# A nanobody against a DUF2195 family protein

A site built from strands and loops asks two things of a binder: hydrogen-bond partners for exposed backbone, and cover for nonpolar side chains that lie close to charged ones. That was the problem posed to a nanobody (VHH) by this target, a DUF2195 family protein from Zoogloeaceae. Nothing here was measured; every structure and every effect on binding was predicted.

Target sequence, possibly one domain of the protein: MLGAVFLSTACAAVDGPVMPLPAMDNRLADCVDLVPRSLRVEHGSLWLDADATVIQPIGACGCVSAMAGYHSLVLQGGRQILLHRGEVNLKSGGLKAFDLGAVGADGDARTLRLMCAGPR

Starting nanobody: DVQLVESGGGLVQPGGSLRLSCAASGDISGIVITGWYRQAPGKQRELVATIDIGGYLNYADSVKGRFTISRDNAKNTVYLQMNSLRPEDTAVYYCNALKSPSPLRFLFYWGQGTLVTVSS

Predicted structure:
């Protein structure tokens, strides 16, 4: 049987590089559990929506209020760089939104760090 | 699969203007943000401007007031109008698009780049 010599392998479509999911650095894990649900782009920023389950009030983790702080960090050239900081209300659970900062086009690894809000 | 083709680069004197174009083709449904990045010799690639699916614009501080990003949906083309060009704007300019095929999955695509040289 004649085998067709074709360059079908050269014509196969390939998806572009996959953006890594943000790593979760949850410093309040004894009080709150976060489960990522979606990533979206809004106003040029990358947003993470995550389900928060409040195990116990974050005061038990040393926070002074039910408002937690978060940092969006990116690893560039071996250094963590702060892209954005914000606050999230953890008085009750449910879907929470985290602004991760400007969309990164090169797929740099991001970390979402959750901690007590405070004077710093 | 998405293909991005840039055009419009060239040599220009300081204070001059150029207009870059990025034509998108292929399976362009699901693109959520398109933008321009640049990389000068010996430097890391940096964001220049983005336009998201809702039409929100974002600019690097170094180009605000001089560069304008816009989109023609009928032509699936994004433009970068660069005015008041300076020698430090010399770089290869890349078009980038971010596509979201599912809630926790993002893919990104790059064009080939177009060289902009600002020199007397």
């Amino acid at each position: 049987m004649l085998g067709a010599v074709f360059l079908s392998t050269a014509c196969a479509a390939v998806d572009g590089p996959v953006m890594p999911l943000p790593a979760m650095d949850n410093r309040l894990a004894d009080c709150v559990d976060l489960v990522p649900r979606s990533l979206r782009v809004e106003h040029g920023s990358l947003w993470l929506d995550a389900d928060a389950t409040v195990i116990q009030p974050i005061g038990a983790c040393g926070c002074v209020s039910a408002m937690a702080g978060y940092h969006s960090l990116v690893l560039q050239g071996g250094r963590q760089i702060l892209l954005h900081r914000g606050e999230v209300n953890l008085k009750s659970g449910g879907l929470k939104a985290f602004d991760l900062g400007a969309v990164g086009a090169d797929g740099d690894a991001r970390t979402l760090r959750l901690m007590c809000a405070g004077p710093r | 699969d998405v293909q991005l083709v840039e055009s419009g680069g060239g040599l220009v004197q300081p204070g001059g203007s150029l207009r870059l174009s990025c034509a998108a083709s292929g399976d362009i449904s699901g693109i959520v943000i398109t933008g321009w990045y640049r990389q000068a010799p010996g430097k890391q690639r940096e964001l220049v401007a983005t336009i998201d699916i809702g039409g929100y614009l974002n600019y690097a501080d170094s180009v605000k007031g001089r560069f304008t990003i816009s989109r023609d949906n009928a032509k699936n083309t994004v433009y970068l109008q660069m005015n008041s060009l300076r020698p430090e704007d010399t770089a290869v300019y890349y078009c980038n698009a971010l596509k979201s095929p599912s809630p926790l999955r993002f893919l990104f695509y790059w064009g080939q780049g177009t060289l902009v040289t600002v020199s007397s």

Residues are numbered sequentially along each chain, with no antibody numbering scheme. All replacements were in the binder. Each mutant was made from, and compared with, the best design so far, called the incumbent.

## CDR3 and neighbouring CDR1

If L104I and R105N were made in CDR3, the prediction ran, binding would be severely compromised. Binder L104 had rested against target L21, P36, R37 and S38, while R105 only grazed target D15 and V18. The mutant could not be placed reliably on the target, so no new contacts were available to explain the loss.

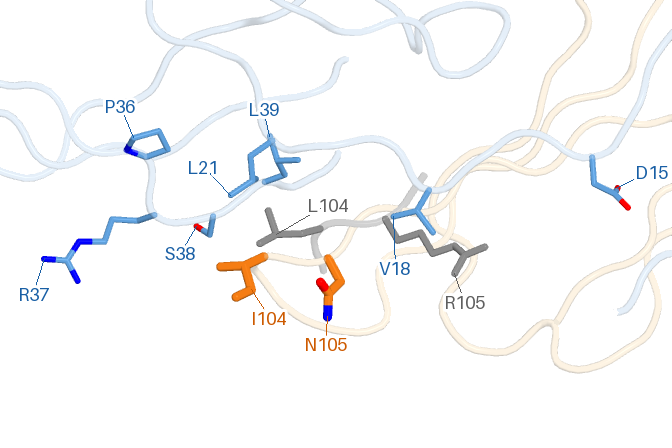
L104I and R105N near target D15, V18, L21 and P36 to L39, with old side chains gray, new ones orange and target residues blue. Here and below, any dashes link polar atoms that lie close in one sampled model; the text counts only contacts that most of the models share.

With V32F in CDR1 and Y109T in CDR3, the binder ranked far below the incumbent in predicted binding. V32 had touched target V41, and Y109 had lain against target D15 and G16. Again no dependable complex emerged. Crowding by phenylalanine or loss of the tyrosine ring could have been responsible, and the starting design stayed.

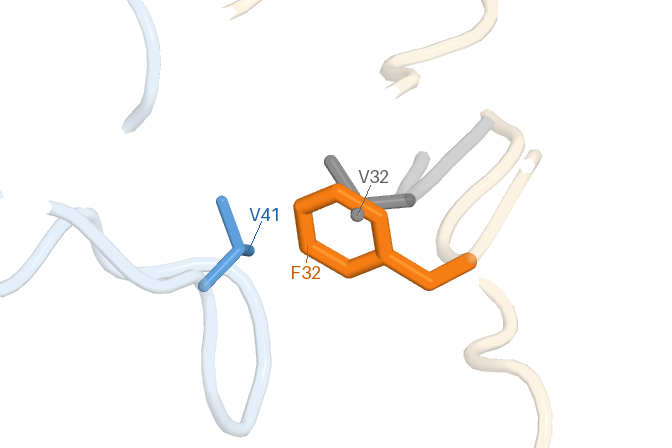
V32F beside target V41.

Carrying F108W, the binder was improved in modelled binding and became the incumbent. The CDR3 phenylalanine had made a backbone hydrogen bond with target P17 and contacted target P17, M19, D106 and G107. Tryptophan extended the backbone pairing to target G16 and settled against target M19 and V103, although binder F106 lost target V41. The larger ring may have seated this stretch of CDR3 better along the target strand.

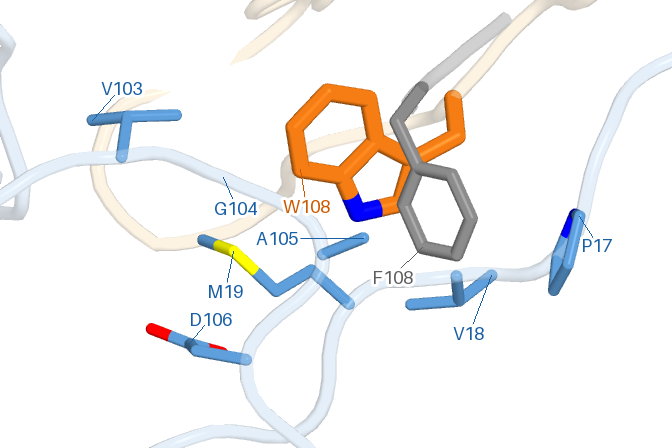
F108W with target P17 to M19 and V103 to D106.

Predicted affinity after S102A and F106L stood above that of the incumbent, and both CDR3 replacements were kept. Binder position 102 had no lasting contact in either form. L106 retained the backbone bond with target M19 and the packing against M19 and L39, but gave up R40 and L46. These contacts did not explain the gain.

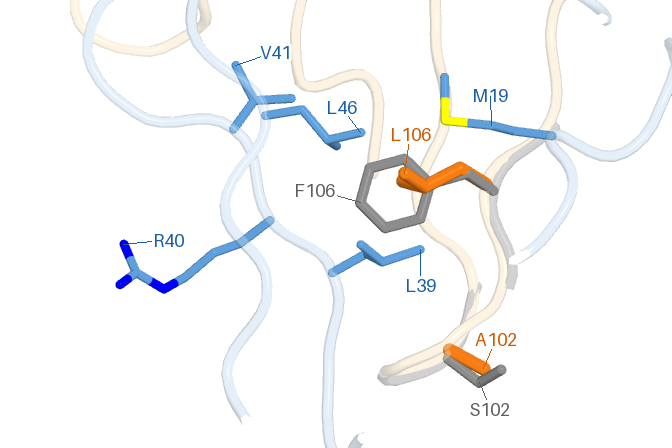
F106L and S102A with target M19, L39, R40, V41 and L46.

T34N in CDR1 with S100Q in CDR3: a better predicted binder, and the next incumbent. Position 34 made no stable contact before or after. S100 had merely brushed target L39, whereas the longer glutamine hydrogen-bonded to its backbone. That bond was a plausible source of the gain, though neither replacement was tested alone.

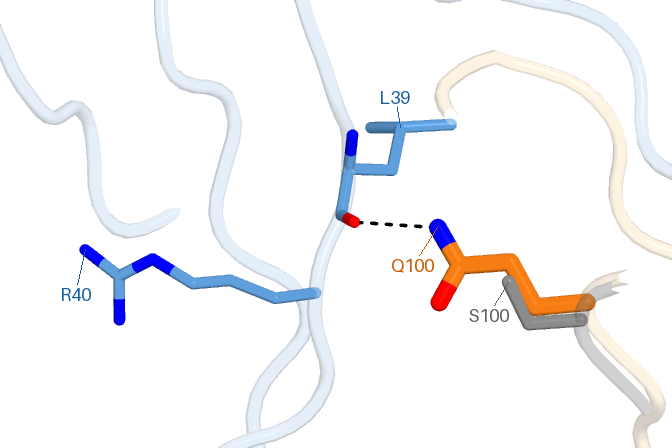
S100Q beside target L39 and R40.

## The nonpolar surface around target M19 and L21

If L104A were made, binding would probably be compromised, so the incumbent stayed. Leucine had spanned target L21, P36, R37 and S38, while alanine only skimmed the last two. This single replacement suggested that the patch needed a side chain long enough to cover it.

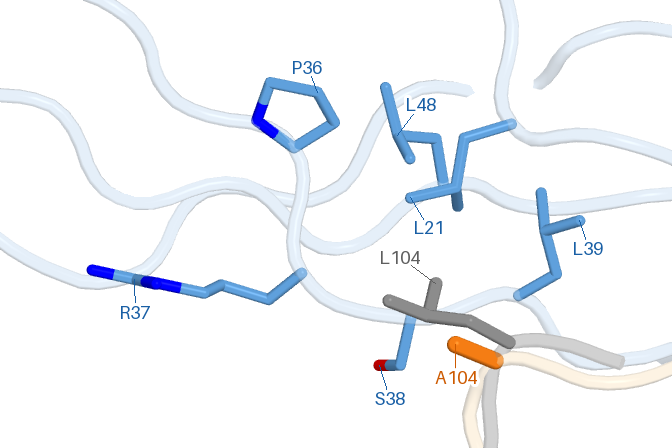
L104A with target L21, P36 to L39 and L48.

With L98I and R105T in CDR3, the binder likely ranked below the incumbent. Residue 98 shifted from target M19 to target V103, and threonine lost the light touch that arginine had on target V18. A hydrogen bond from binder Y109 to target D15 also disappeared. Reduced cover of M19 may have mattered, but the two replacements could not be separated.

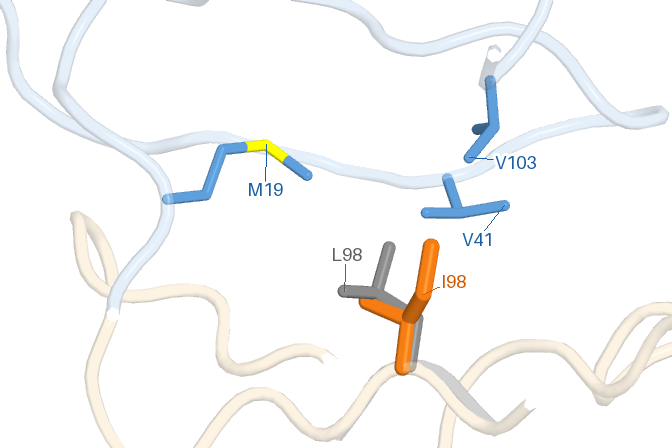
L98I with target M19, V41 and V103.

Carrying Y56K in CDR2 and L104I, the binder was greatly impaired in predicted binding relative to the incumbent. Lysine lost the tyrosine's contact with target H43, and isoleucine kept target L21, R37 and S38 but missed P36. Binder I33 also left target V103, and Y109 lost its hydrogen bond to target D15. Both mutants containing L104I fared very poorly, hinting that a beta-branched side chain fitted badly, although each carried another replacement.

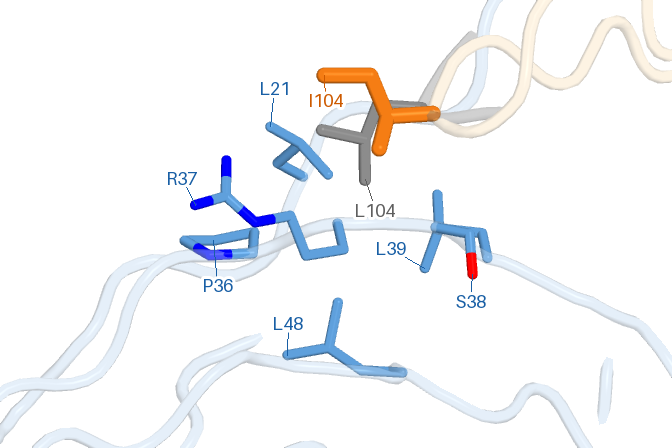
L104I with target L21, P36 to L39 and L48.

## The CDR2 margin

Computed affinity after I53F stood about level with that of the incumbent, and the replacement was not kept. Neither side chain engaged the target steadily, so the added ring apparently had nothing to cover.

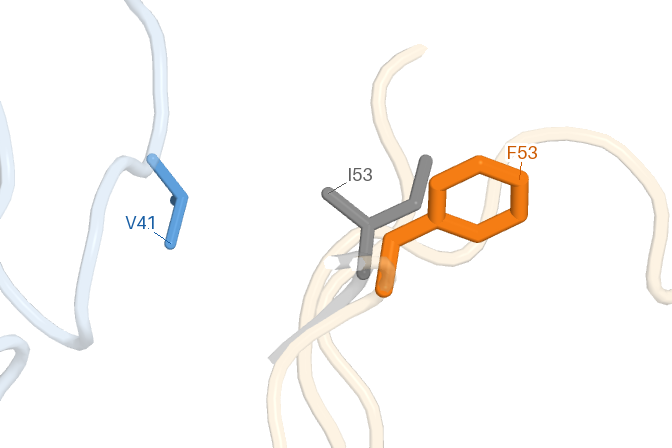
I53F shown with target V41.

## CDR3 along target V14 to M19

L106Y with L107N: a far worse binder by prediction. Tyrosine kept the leucine's contacts with target M19 and L39 and added a hydrogen bond to the P20 backbone. At binder position 107, packing against target V18 gave way to a hydrogen bond with the G16 backbone. The new bonds may not have repaid the cost of stripping water from polar groups and uncovering V18.

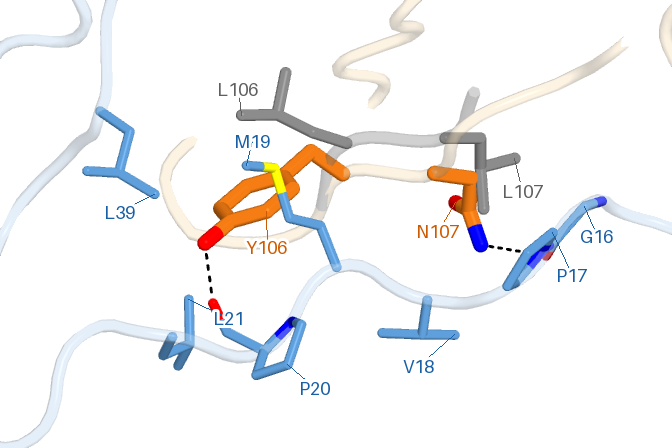
L106Y and L107N with target G16 to L21 and L39.

If P101L and L107K were made, binding would probably be improved, and this mutant became the incumbent. Position 101 had no persistent contact either way. Lysine still lay against target V18 and added a salt bridge with D15, a pairing that plausibly suited its hydrocarbon stem and charged tip. Binder R105 gained packing against target V18, W108 against target P17, and framework W110 paired with the target V14 backbone, while Y109 lost its hydrogen bond to target D15. Removing the proline could also have helped by letting the loop adjust.

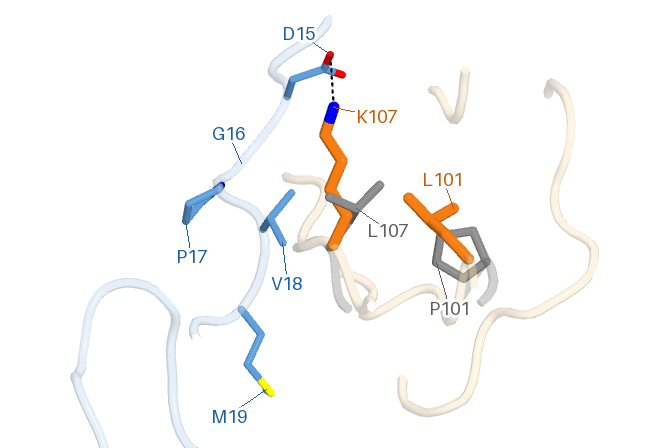
L107K and P101L with target D15 to M19.

With Y109Q, the binder likely ranked alongside the incumbent, which was retained. Tyrosine's packing against target D15 was exchanged for hydrogen bonds to D15 and the V14 backbone, and binder Q3 reached target A13. The exchange appeared roughly even.

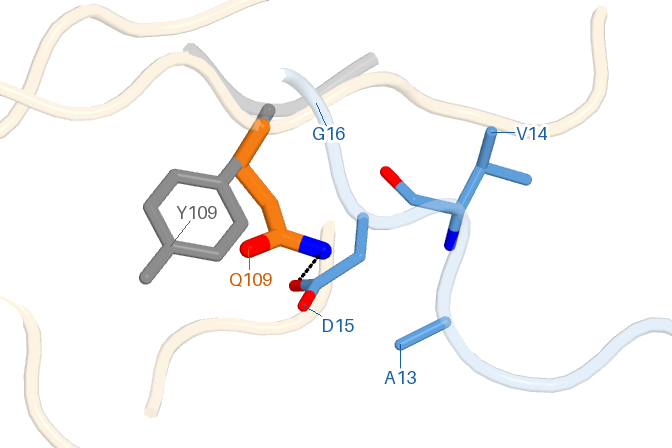
Y109Q beside target A13 to G16.

Carrying N58T in CDR2 and L106M, the binder was essentially unchanged in modelled binding, and neither replacement was adopted. Position 58 formed no lasting contact in either version. Methionine preserved the contacts with target M19 and L39 and added R40 and L46, while binder Y56 gained target G44.

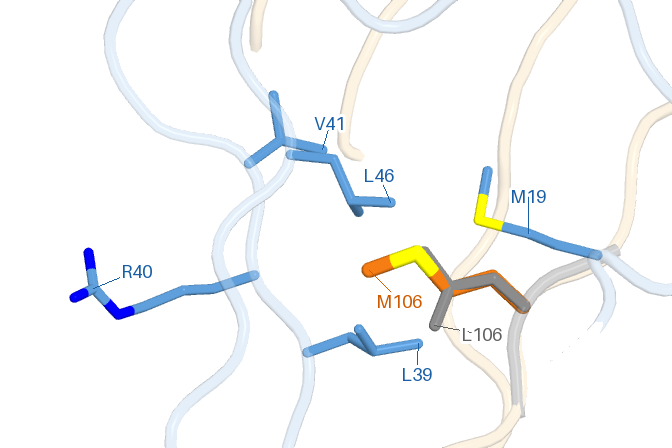
L106M with target M19, L39, R40, V41 and L46.

Expected affinity after L106M alone also stood about level with that of the incumbent, so leucine stayed. Methionine again reached target R40 and L46, and framework Q112 lost a hydrogen bond to the target A12 backbone. Together with the earlier F106L mutant, this suggested that reaching R40 and L46 brought little. It also implied that N58T had been close to neutral.

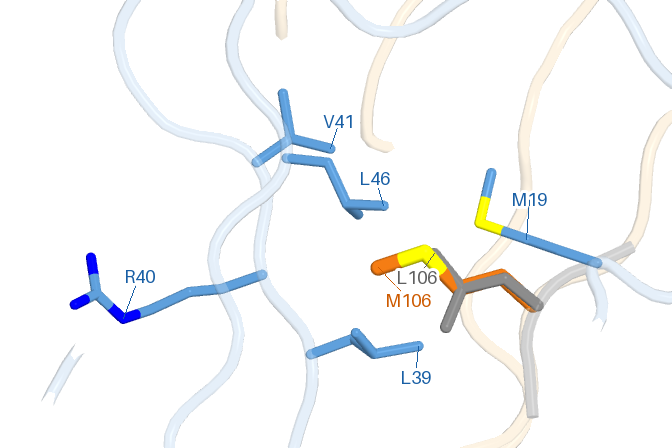
L106M beside target M19, L39 to V41 and L46.

## The CDR3 tip and its return strand

P103G with W108F: a much worse predicted binder. Binder P103 had leaned on target S38 and paired with the L39 backbone, and glycine did neither. Binder L104 took over that pairing but left target L21, P36 and R37. Phenylalanine kept the backbone bonds with target G16 and P17 and much of the packing, though not that with target V103. New contacts from binder D52 to target G44 and from binder R105 to the target M19 backbone did not compensate. Flexible glycine may have let the tip rearrange, with the smaller ring adding to the loss.

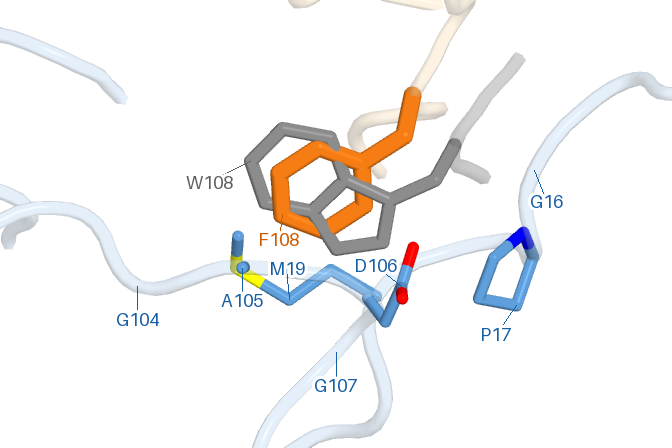
W108F with target G16, P17, M19 and G104 to G107.

If L104D were made, binding would probably be compromised. Of the leucine's partners, aspartate kept only target L21. Binder P103 also lost its packing against target S38, and R105 against target V18. No salt bridge to nearby target R37 appeared. As with alanine, the likely cause was loss of nonpolar cover.

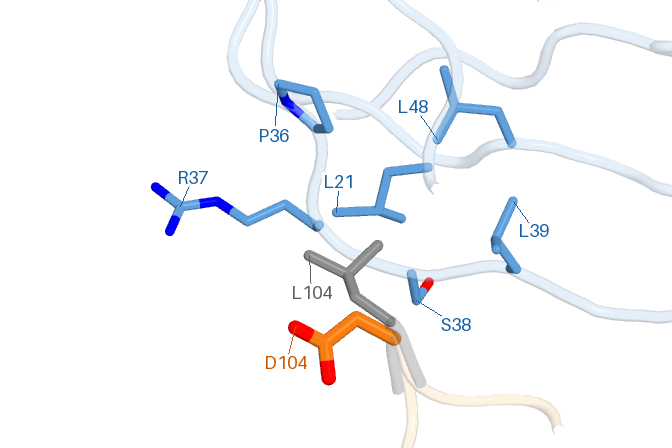
L104D with target L21, P36 to L39 and L48.

With K107H and W108L, the binder likely ranked below the incumbent. Histidine touched target P17 and V18 but lacked the salt bridge with D15. Leucine kept only the backbone bond with target P17, losing the tryptophan's packing across target P17, M19 and V103 to D106. Binder W110 lost its hydrogen bonds to target V14 and D106 as well. Both the missing charge and the missing ring could have contributed.

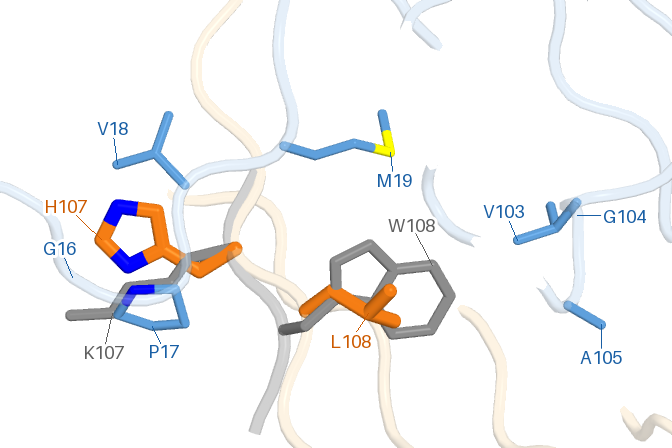
W108L and K107H with target G16 to M19 and V103 to A105.

## CDR2 at target H43 and G44

Carrying D52E, the binder was about unchanged in predicted binding, and aspartate was retained. Glutamate preserved the hydrogen bonds to the backbone of target H43 and G44 and added packing against V41 and H43. Elsewhere, binder W110 gained target A105, but I33 lost target V103, and both W108 and W110 lost interactions with target D106. Gains and losses may have cancelled.

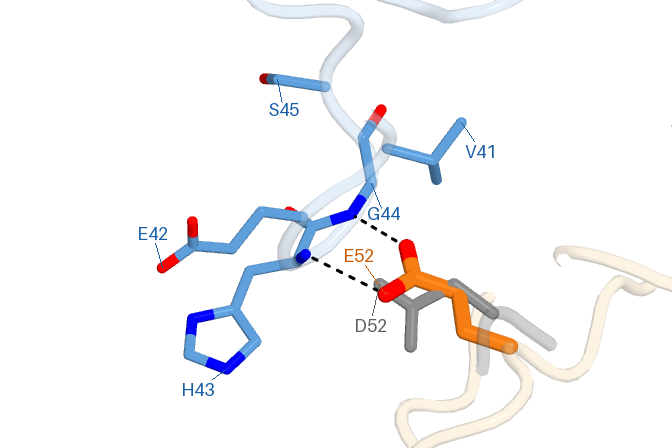
D52E beside target V41 to S45.

## The whole interface

The best design carried T34N, S100Q, P101L, S102A, F106L, L107K and F108W. It ranked far above the starting nanobody in predicted binding, and its interface was modelled with confidence.

Final nanobody: DVQLVESGGGLVQPGGSLRLSCAASGDISGIVINGWYRQAPGKQRELVATIDIGGYLNYADSVKGRFTISRDNAKNTVYLQMNSLRPEDTAVYYCNALKQLAPLRLKWYWGQGTLVTVSS

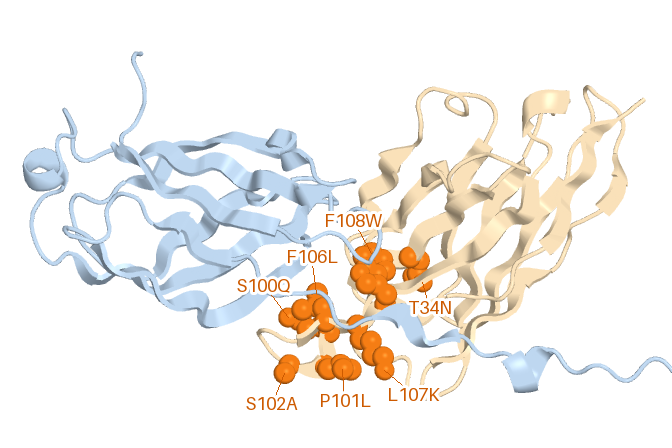
The final complex, with the target pale blue, the binder pale orange and side chains that differ from the start as orange spheres.

The predictions favored a CDR3 that paired with target backbone at G16, P17, M19 and L39 while covering the adjacent nonpolar surface. The clearest preferences, each supported by single replacements, were leucine at binder position 104, against target L21 and P36 to S38, and tryptophan at 108, between target P17, M19 and the V103 to D106 loop. Paired replacements gave less direct support to binder P103 and Q100 for bonding to target L39, and to K107 for spanning target V18 and D15. Binder position 106 accepted leucine or methionine, 109 tyrosine or glutamine, and 52 either acidic residue.

The predictions argued against a small or acidic side chain at binder position 104. Less certainly, because these came in pairs, they disfavored isoleucine at 104 or 98, glycine at 103, bulk at 32, loss of the ring at 56, and trading nonpolar cover at 107 for a hydrogen bond.